The target is a bacterial prophage regulatory protein.

Target sequence: MERKSSALLRRPAVKAKTGLSTSSIYAKMARDEFPKPIRLGPKSVAWIEDEVDAWIAARVAASRQGEAA

Starting antibody Fv, with the heavy chain (HC) and light chain (LC) each numbered sequentially: VH: QVQLVQSGAEVKKPGASVKVSCKASGYTSIHAVYHWVRQAPGQGLEWMGRILYDDGDTKYAPRLQDRVTMTRDTSTSTVYMELSSLRSEDTAVYYCARTYQLNLWSFYWGQGTTVTVSS VL: DVVMTQSPLSLPVTLGQPASISCKSSQSLLDSDGILALNWFQQRPGQSPRRLIYEGSNRDSGVPDRFSGSGSGTDFTLKISRVEAEDVGVYYCMQTLQFPRTFGQGTRLEIK

This is the structural model for those sequences.
Amino acid sequence: MERKSSALLRRPAVKAKTGLSTSSIYAKMARDEFPKPIRLGPKSVAWIEDEVDAWIAARVAASRQGEAA
Amino acid sequence: QVQLVQSGAEVKKPGASVKVSCKASGYTSIHAVYHWVRQAPGQGLEWMGRILYDDGDTKYAPRLQDRVTMTRDTSTSTVYMELSSLRSEDTAVYYCARTYQLNLWSFYWGQGTTVTVSS
Amino acid sequence: DVVMTQSPLSLPVTLGQPASISCKSSQSLLDSDGILALNWFQQRPGQSPRRLIYEGSNRDSGVPDRFSGSGSGTDFTLKISRVEAEDVGVYYCMQTLQFPRTFGQGTRLEIK
């Protein structure tokens, strides 16, 4: 069973949801520490909201120690 | 619990190639990141590279990038590491290790695959 | 490449006593958000490695709280508050700031 609940987020929405700067988003992506966007066109990308939410959940778990699993 | 099961030990001659497999025994997230790490006898850990499970993107250690190829087969939940032009110094235990793209989640290791290169 | 240097390379410790392992990086591992791009791994004799600490100080799931990590840019420490027999093994730091990922040489912890 698959439940479709995810939206596509442009960078301003990703920044608003995560509190990260543009440079932090791209630096973390370069290190495999933030989800990669999908390409909507030659000059257009978006992030899957569920993936961004998973990143947020991981940060919350790390802040509270021993909850990332 | 998720387990990574690697292919069996290999004995190779110099100049040959070896291809080691690493299969997840359960759920495989598209966000998985697979690393390959080797350990020569009595020595420390050496990072060889990583492959992103979702699109197959690779990064290789510069010392090995001319000889190493990593691939994945999503239909079998398996990743592969191939090392060509083998030398005696490539004798090592080869580990696959899986984490999620965030490097914040649990780190799962395979049991290791011994590759012996002898003339 | 970021060079990771561990000390000591061999660490004999009496059961129940604290242990401290140092790791130094050739460049700062502090990212722009103040997060340390540094992991610690444990490899018990005859076993695959396991991660103990990520981001300098966060314990992985199932890691006893006697393990703690700290650091400041280029200098990192793994501490074991009270060494137990099961802690015998080799400990590695690994930087995650950039590719290639790089490990320290390892510190062999032994019970004396």

All structures here are computed rather than measured, and every effect on binding is a prediction drawn from them.

The first step is LC R59T in CDR-L2, a variant predicted to bind about as tightly as the starting design. The arginine only grazes target Q65, as does the shorter, neutral threonine, so length and charge appear to matter little here. The starting design remains the parent sequence, meaning the best design so far and the one on which the next swap is made.

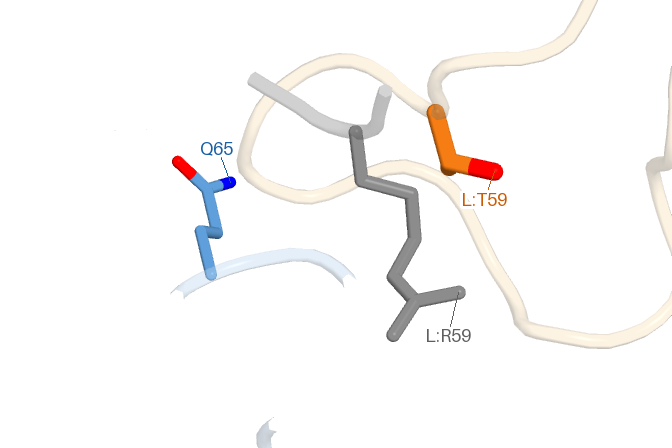
LC R59T beside target Q65, with the old side chain in gray, the new one in orange and the target in blue. These views use one predicted model apiece and draw its polar contacts as dashes; some don't hold up in repeat predictions, and the text doesn't count them.

After HC Q101R in CDR-H3, predicted affinity improves, and the swap is carried forward. The glutamine makes a backbone-to-backbone hydrogen bond with target E33. The arginine lies against target D32, F34 and K36, forms a salt bridge with D32 and hydrogen bonds to the backbone of F34. This pairing of charge with backbone recognition plausibly explains the gain, although the pose also shifts, rearranging the contacts of HC L102 through W105.

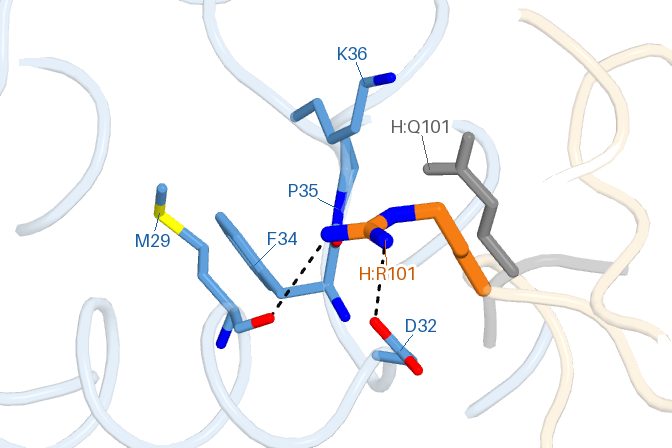
HC Q101R with target M29, D32, F34, P35 and K36.

If the neighboring residue is changed by HC L102F, the binder is expected to hold the target less strongly. The leucine rests on target P35, whereas the phenylalanine also reaches F34, A54 and W55. HC N103, L104 and W105 lose or exchange partners, which suggests that fitting the ring costs the loop more than the added surface returns. The leucine stays.

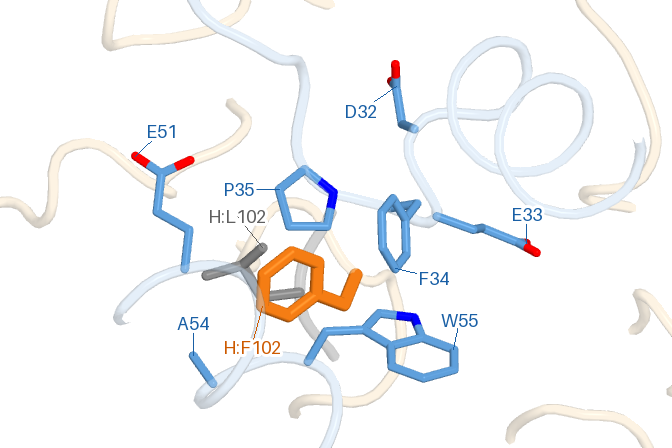
HC L102F among target residues including F34, P35, A54 and W55.

Applied to the parent sequence, LC T96Y in CDR-L3 strongly disfavors predicted binding. A backbone hydrogen bond between the threonine and target R31 gives way to tyrosine packing against target E33, and LC F99 loses its contact with target D32. The aromatic ring may be too bulky for the loop to sit properly against this charged stretch.

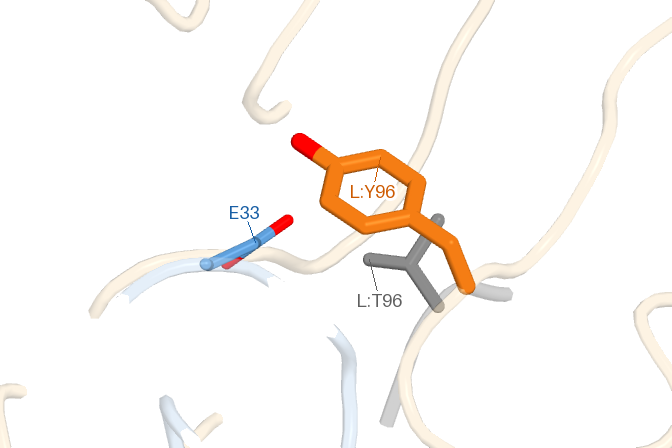
LC T96Y next to target E33.

HC R101K seems to diminish affinity in the model. Lysine keeps the positive charge but only brushes target D32, E33, F34 and K36, without the arginine's salt bridge or its hydrogen bonds to the F34 backbone. Charge alone therefore appears insufficient, probably because the flat guanidinium group can donate hydrogen bonds over a wider span than an amine.

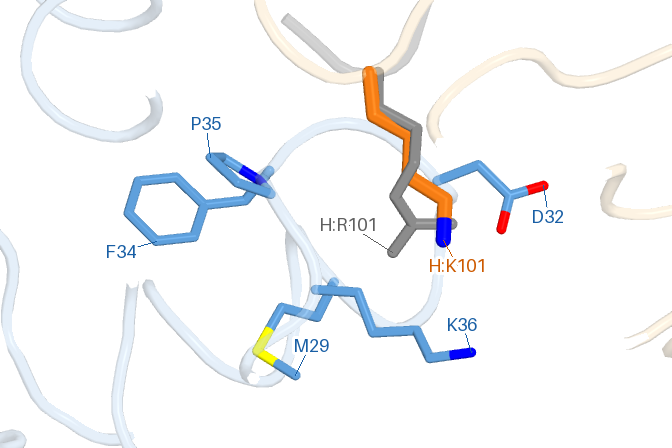
HC R101K with target M29, D32, F34, P35 and K36.

The LC R59K variant is predicted to be on par with the parent sequence and is not retained. A glancing contact with target A69 is exchanged for an equally faint one with target Q65. Some CDR-H3 packing is lost without evident cost, and, as with threonine, this position seems to contribute little.

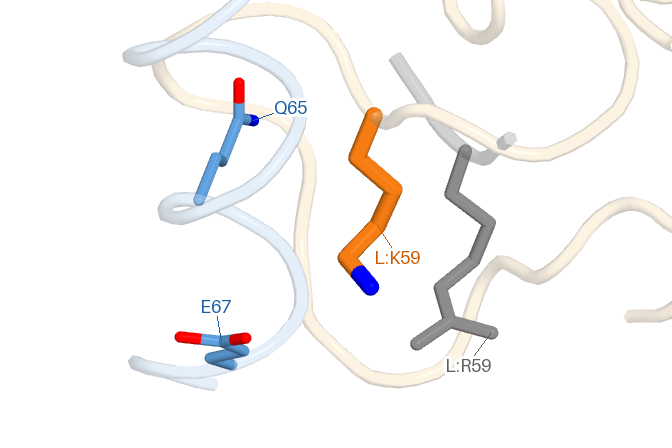
LC R59K near target Q65 and E67.

Computed affinity rises after HC W105R in CDR-H3, which joins HC Q101R in the parent sequence. The tryptophan lies across A58, R59 and A62 on a target helix. The arginine keeps the contact with A62 and adds a hydrogen bond to target Q65. A flexible side chain with a polar tip may suit this part of the helix better than a broad aromatic ring.

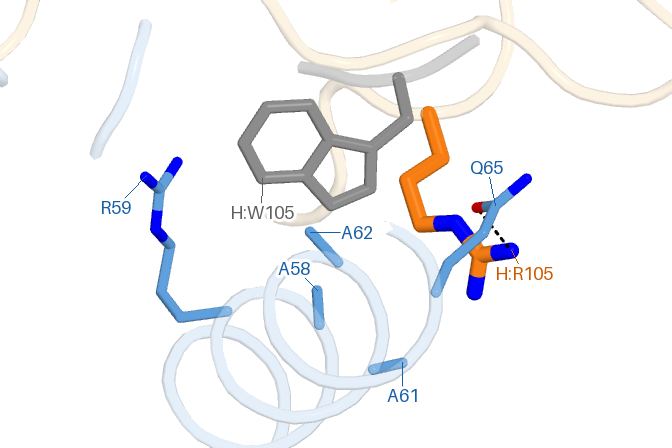
HC W105R against target A58, R59, A61, A62 and Q65.

If HC R101Q restores the original glutamine in this new background, the binder is predicted to bind less strongly. The glutamine still touches target D32 and makes backbone hydrogen bonds with target E33 and F34, but it cannot form the salt bridge. Packing by HC N103, L104 and R105 also falls away, so the arginine may help position the rest of the loop.

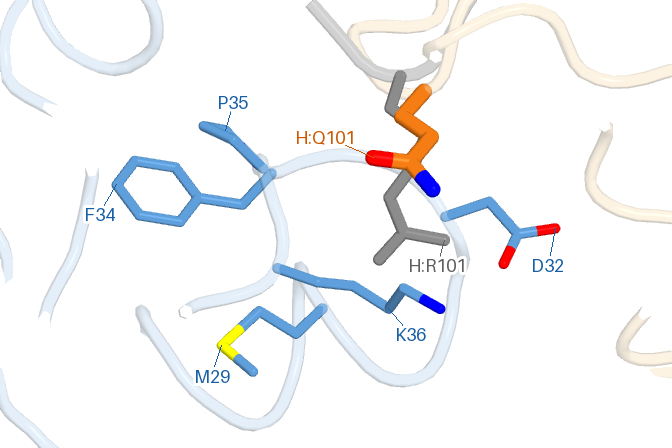
HC R101Q with target M29, D32, F34, P35 and K36.

Applied together, the swaps HC D54Y/LC L97Q disfavor binding in the model. In CDR-H2, the aspartate forms a salt bridge with target K36, while the tyrosine finds no stable partner. In CDR-L3, leucine and glutamine alike only skim target R31. The lost charge pair is the likelier cause, although this step does not separate the two swaps.

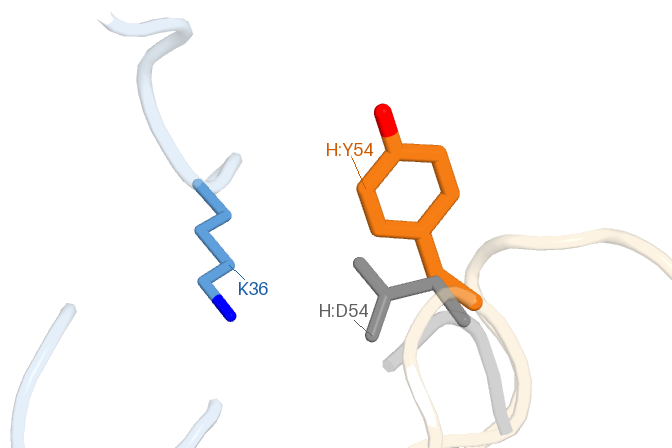
HC D54Y beside target K36.

HC R101N/LC S32M appears to lower predicted affinity. The short asparagine gives up the arginine's hold on target D32, F34 and K36 and makes only marginal contact with target W55. In CDR-L1, the methionine replaces a hydrogen bond to target S24 with packing against S23 and S24. Both swaps remove polar interactions, and either could contribute to the decline.

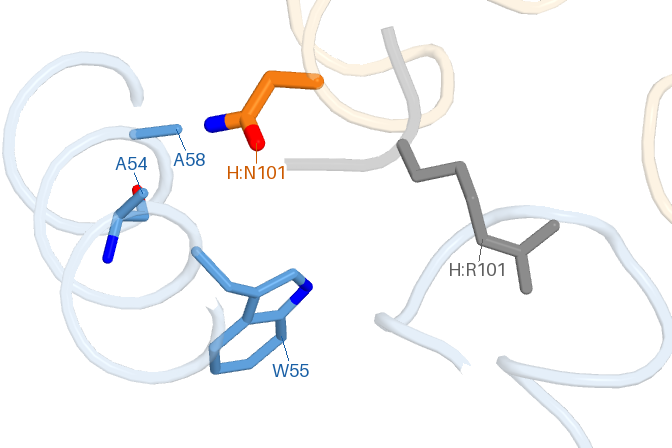
HC R101N, with the old binder superposed on the new pose, near target A54, W55 and A58.

The HC H31N/R101Q variant is predicted to bind far more loosely than the parent sequence. The CDR-H1 histidine packs against target E51 and hydrogen bonds to it, whereas the asparagine hardly reaches it. At HC position 101, the arginine's network is replaced by a backbone hydrogen bond to target E33. Because HC R101Q alone costs less in the same parent sequence, the loss of the histidine probably adds to the penalty.

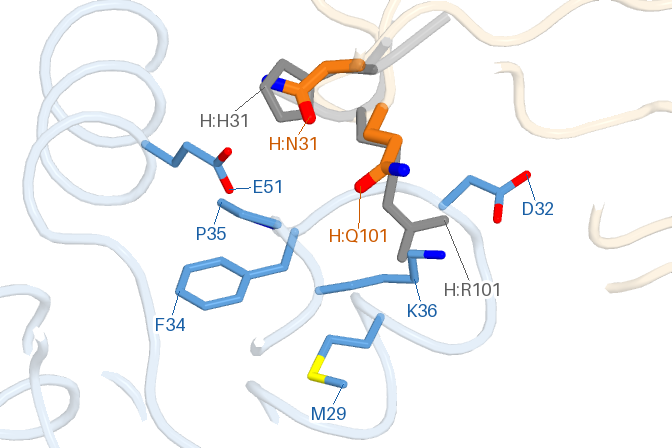
HC H31N/R101Q with target residues including D32, F34, K36 and E51.

Modeled affinity is reduced after HC L52I in CDR-H2. The leucine lies against target K36, while the isoleucine leaves that residue and only grazes target D32. The two side chains are equal in size and similarly hydrophobic, so the difference probably lies in shape, with branching next to the backbone fitting less well.

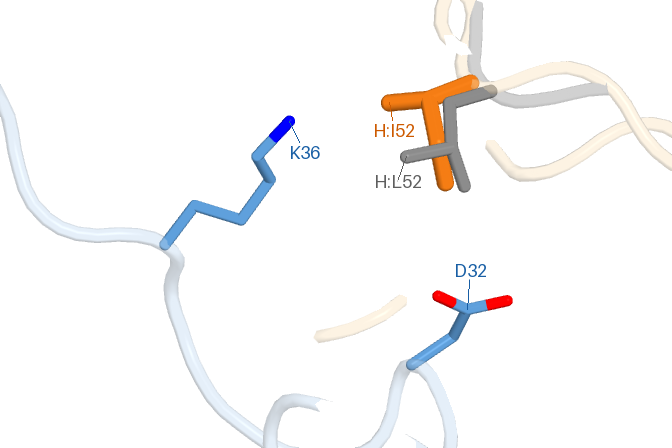
HC L52I near target D32 and K36.

If the binder carries HC R101P/LC R101S, it is expected to bind much less strongly. In the parent sequence, HC R101 engages target D32, F34 and K36, and LC R101 in CDR-L3 hydrogen bonds to the backbone of target R31. The variant cannot be placed reliably on the target, so its contacts are unknown. Both guanidinium groups are gone, and proline also lacks a backbone amide hydrogen, but the share of each swap cannot be judged.

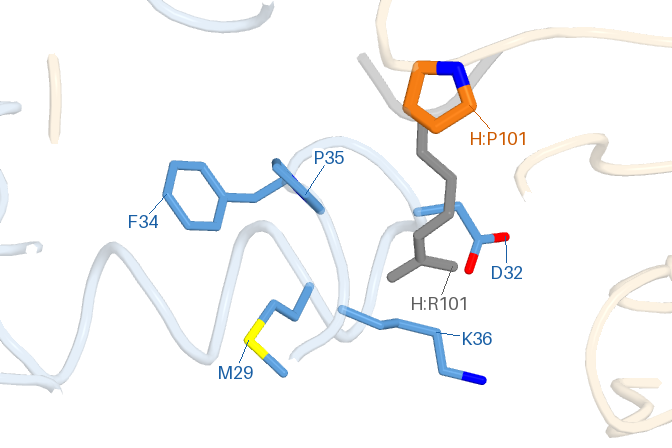
HC R101P with target M29, D32, F34, P35 and K36.

Introduced into the parent sequence, HC H31K disfavors predicted binding. The lysine stays against target E51 and replaces the histidine's hydrogen bond with a salt bridge, but the salt bridge between HC D54 and target K36 disappears. The new charge pair may not make up for the one lost elsewhere.

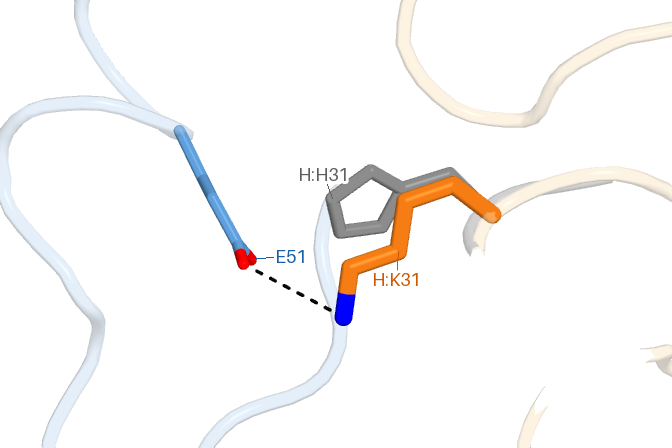
HC H31K beside target E51.

HC D54V seems to weaken computed affinity. Valine has no charge to offer target K36, and the aspartate's salt bridge and close packing dwindle to a faint contact. This single swap agrees with the earlier pair containing HC D54Y and supports the inference that K36 favors an acidic partner here.

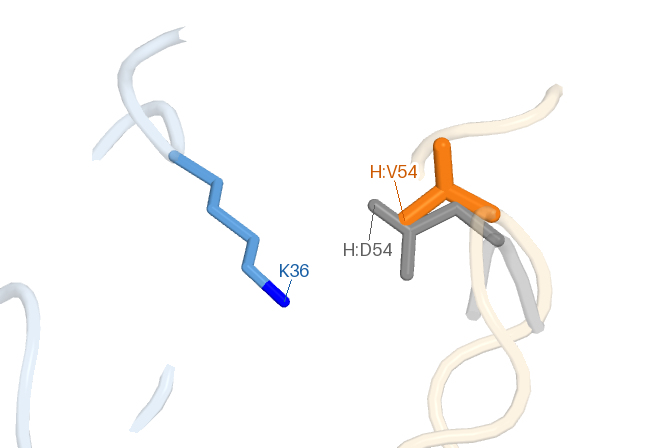
HC D54V beside target K36.

The LC L97W variant is predicted to match the parent sequence, which stays as it is. Despite its size, the tryptophan makes no more than the leucine's passing contact with target R31. Elsewhere, HC R105 gains packing against target A61 while HC L52 loses it against target K36, changes that may offset each other.

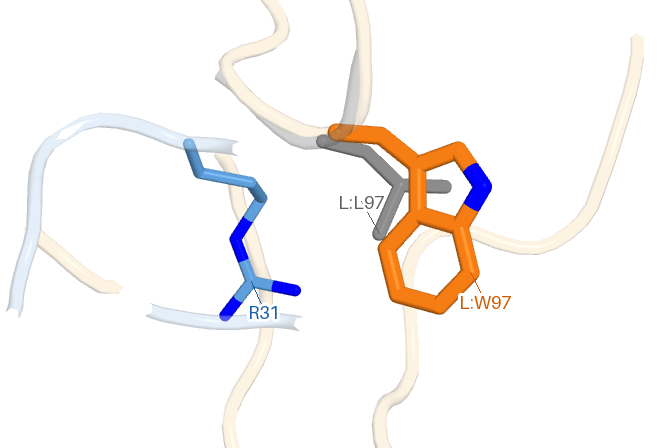
LC L97W near target R31.

Predicted affinity improves after HC Y100H/L104I, and both CDR-H3 swaps are carried forward. Tyrosine and histidine each only brush target D32, and the leucine's packing against target E33 becomes a light contact of isoleucine with target E33 and R59. These contacts do not explain the gain, and neither swap can be credited alone.

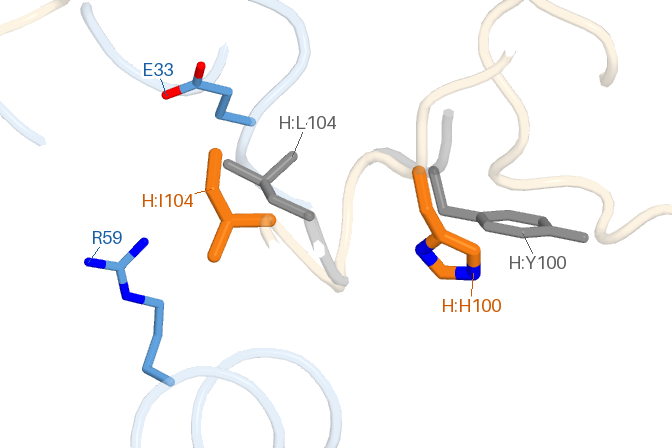
HC Y100H/L104I with target E33 and R59.

With LC D31F in CDR-L1, the binder is expected to bind about as strongly as before, and the swap is not kept. The aspartate's salt bridges with target K28 and R31 give way to phenylalanine packing against target A27 and R31, and LC D33 loses its hydrogen bond to target S24. Nonpolar contact apparently compensates for the lost polar interactions.

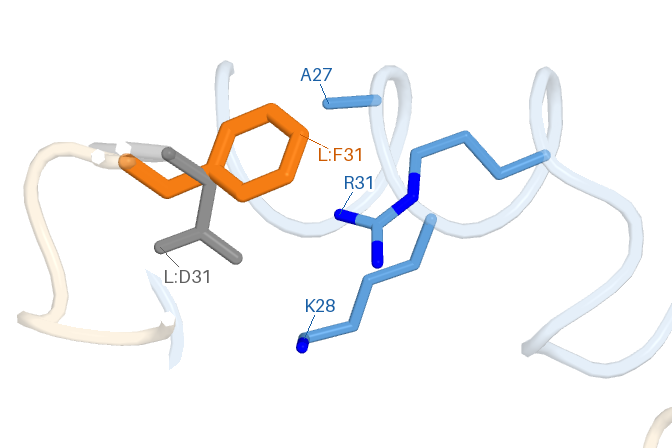
LC D31F with target A27, K28 and R31.

The best design in the series carries HC Y100H/Q101R/L104I/W105R and an unchanged light chain. It ranks far above the starting design in predicted binding, and its interface is modeled with confidence.

Final sequence: VH: QVQLVQSGAEVKKPGASVKVSCKASGYTSIHAVYHWVRQAPGQGLEWMGRILYDDGDTKYAPRLQDRVTMTRDTSTSTVYMELSSLRSEDTAVYYCARTHRLNIRSFYWGQGTTVTVSS VL: DVVMTQSPLSLPVTLGQPASISCKSSQSLLDSDGILALNWFQQRPGQSPRRLIYEGSNRDSGVPDRFSGSGSGTDFTLKISRVEAEDVGVYYCMQTLQFPRTFGQGTRLEIK

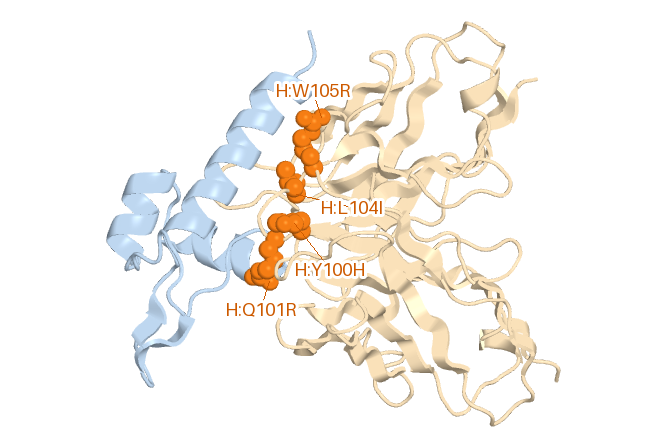
The whole final complex, with the target in pale blue, the binder in pale orange and the side chains that differ from the start as orange spheres.

The predictions favor a binder that grips the target loop from D32 to K36 through complementary charges and backbone hydrogen bonds. The clearest preference is for arginine at HC position 101, which in the final model pairs with target D32 and bonds to the backbone of target M29 and F34. Around it, HC R50 also pairs with D32, while the acidic HC D54 and D55 and the aliphatic HC L52 meet target K36. Histidine is preferred at HC position 31, opposite target E51, and leucine at HC position 102, against target P35. On the target helix bearing A62 and Q65, arginine at HC position 105 is favored over tryptophan. HC H100 and I104 are favored as a pair, for reasons that remain unclear.

On the light chain, the models favor the small threonine at position 96 and retain LC R101 against the backbone of target R31. LC positions 59 and 97 tolerate the single swaps tried, and LC position 31 accepts either an acid or an aromatic ring. The changes predicted to be best avoided are replacing HC R101, even with lysine, removing the acid at HC position 54, placing lysine at HC position 31 or isoleucine at HC position 52, and adding aromatic bulk at HC position 102 or LC position 96.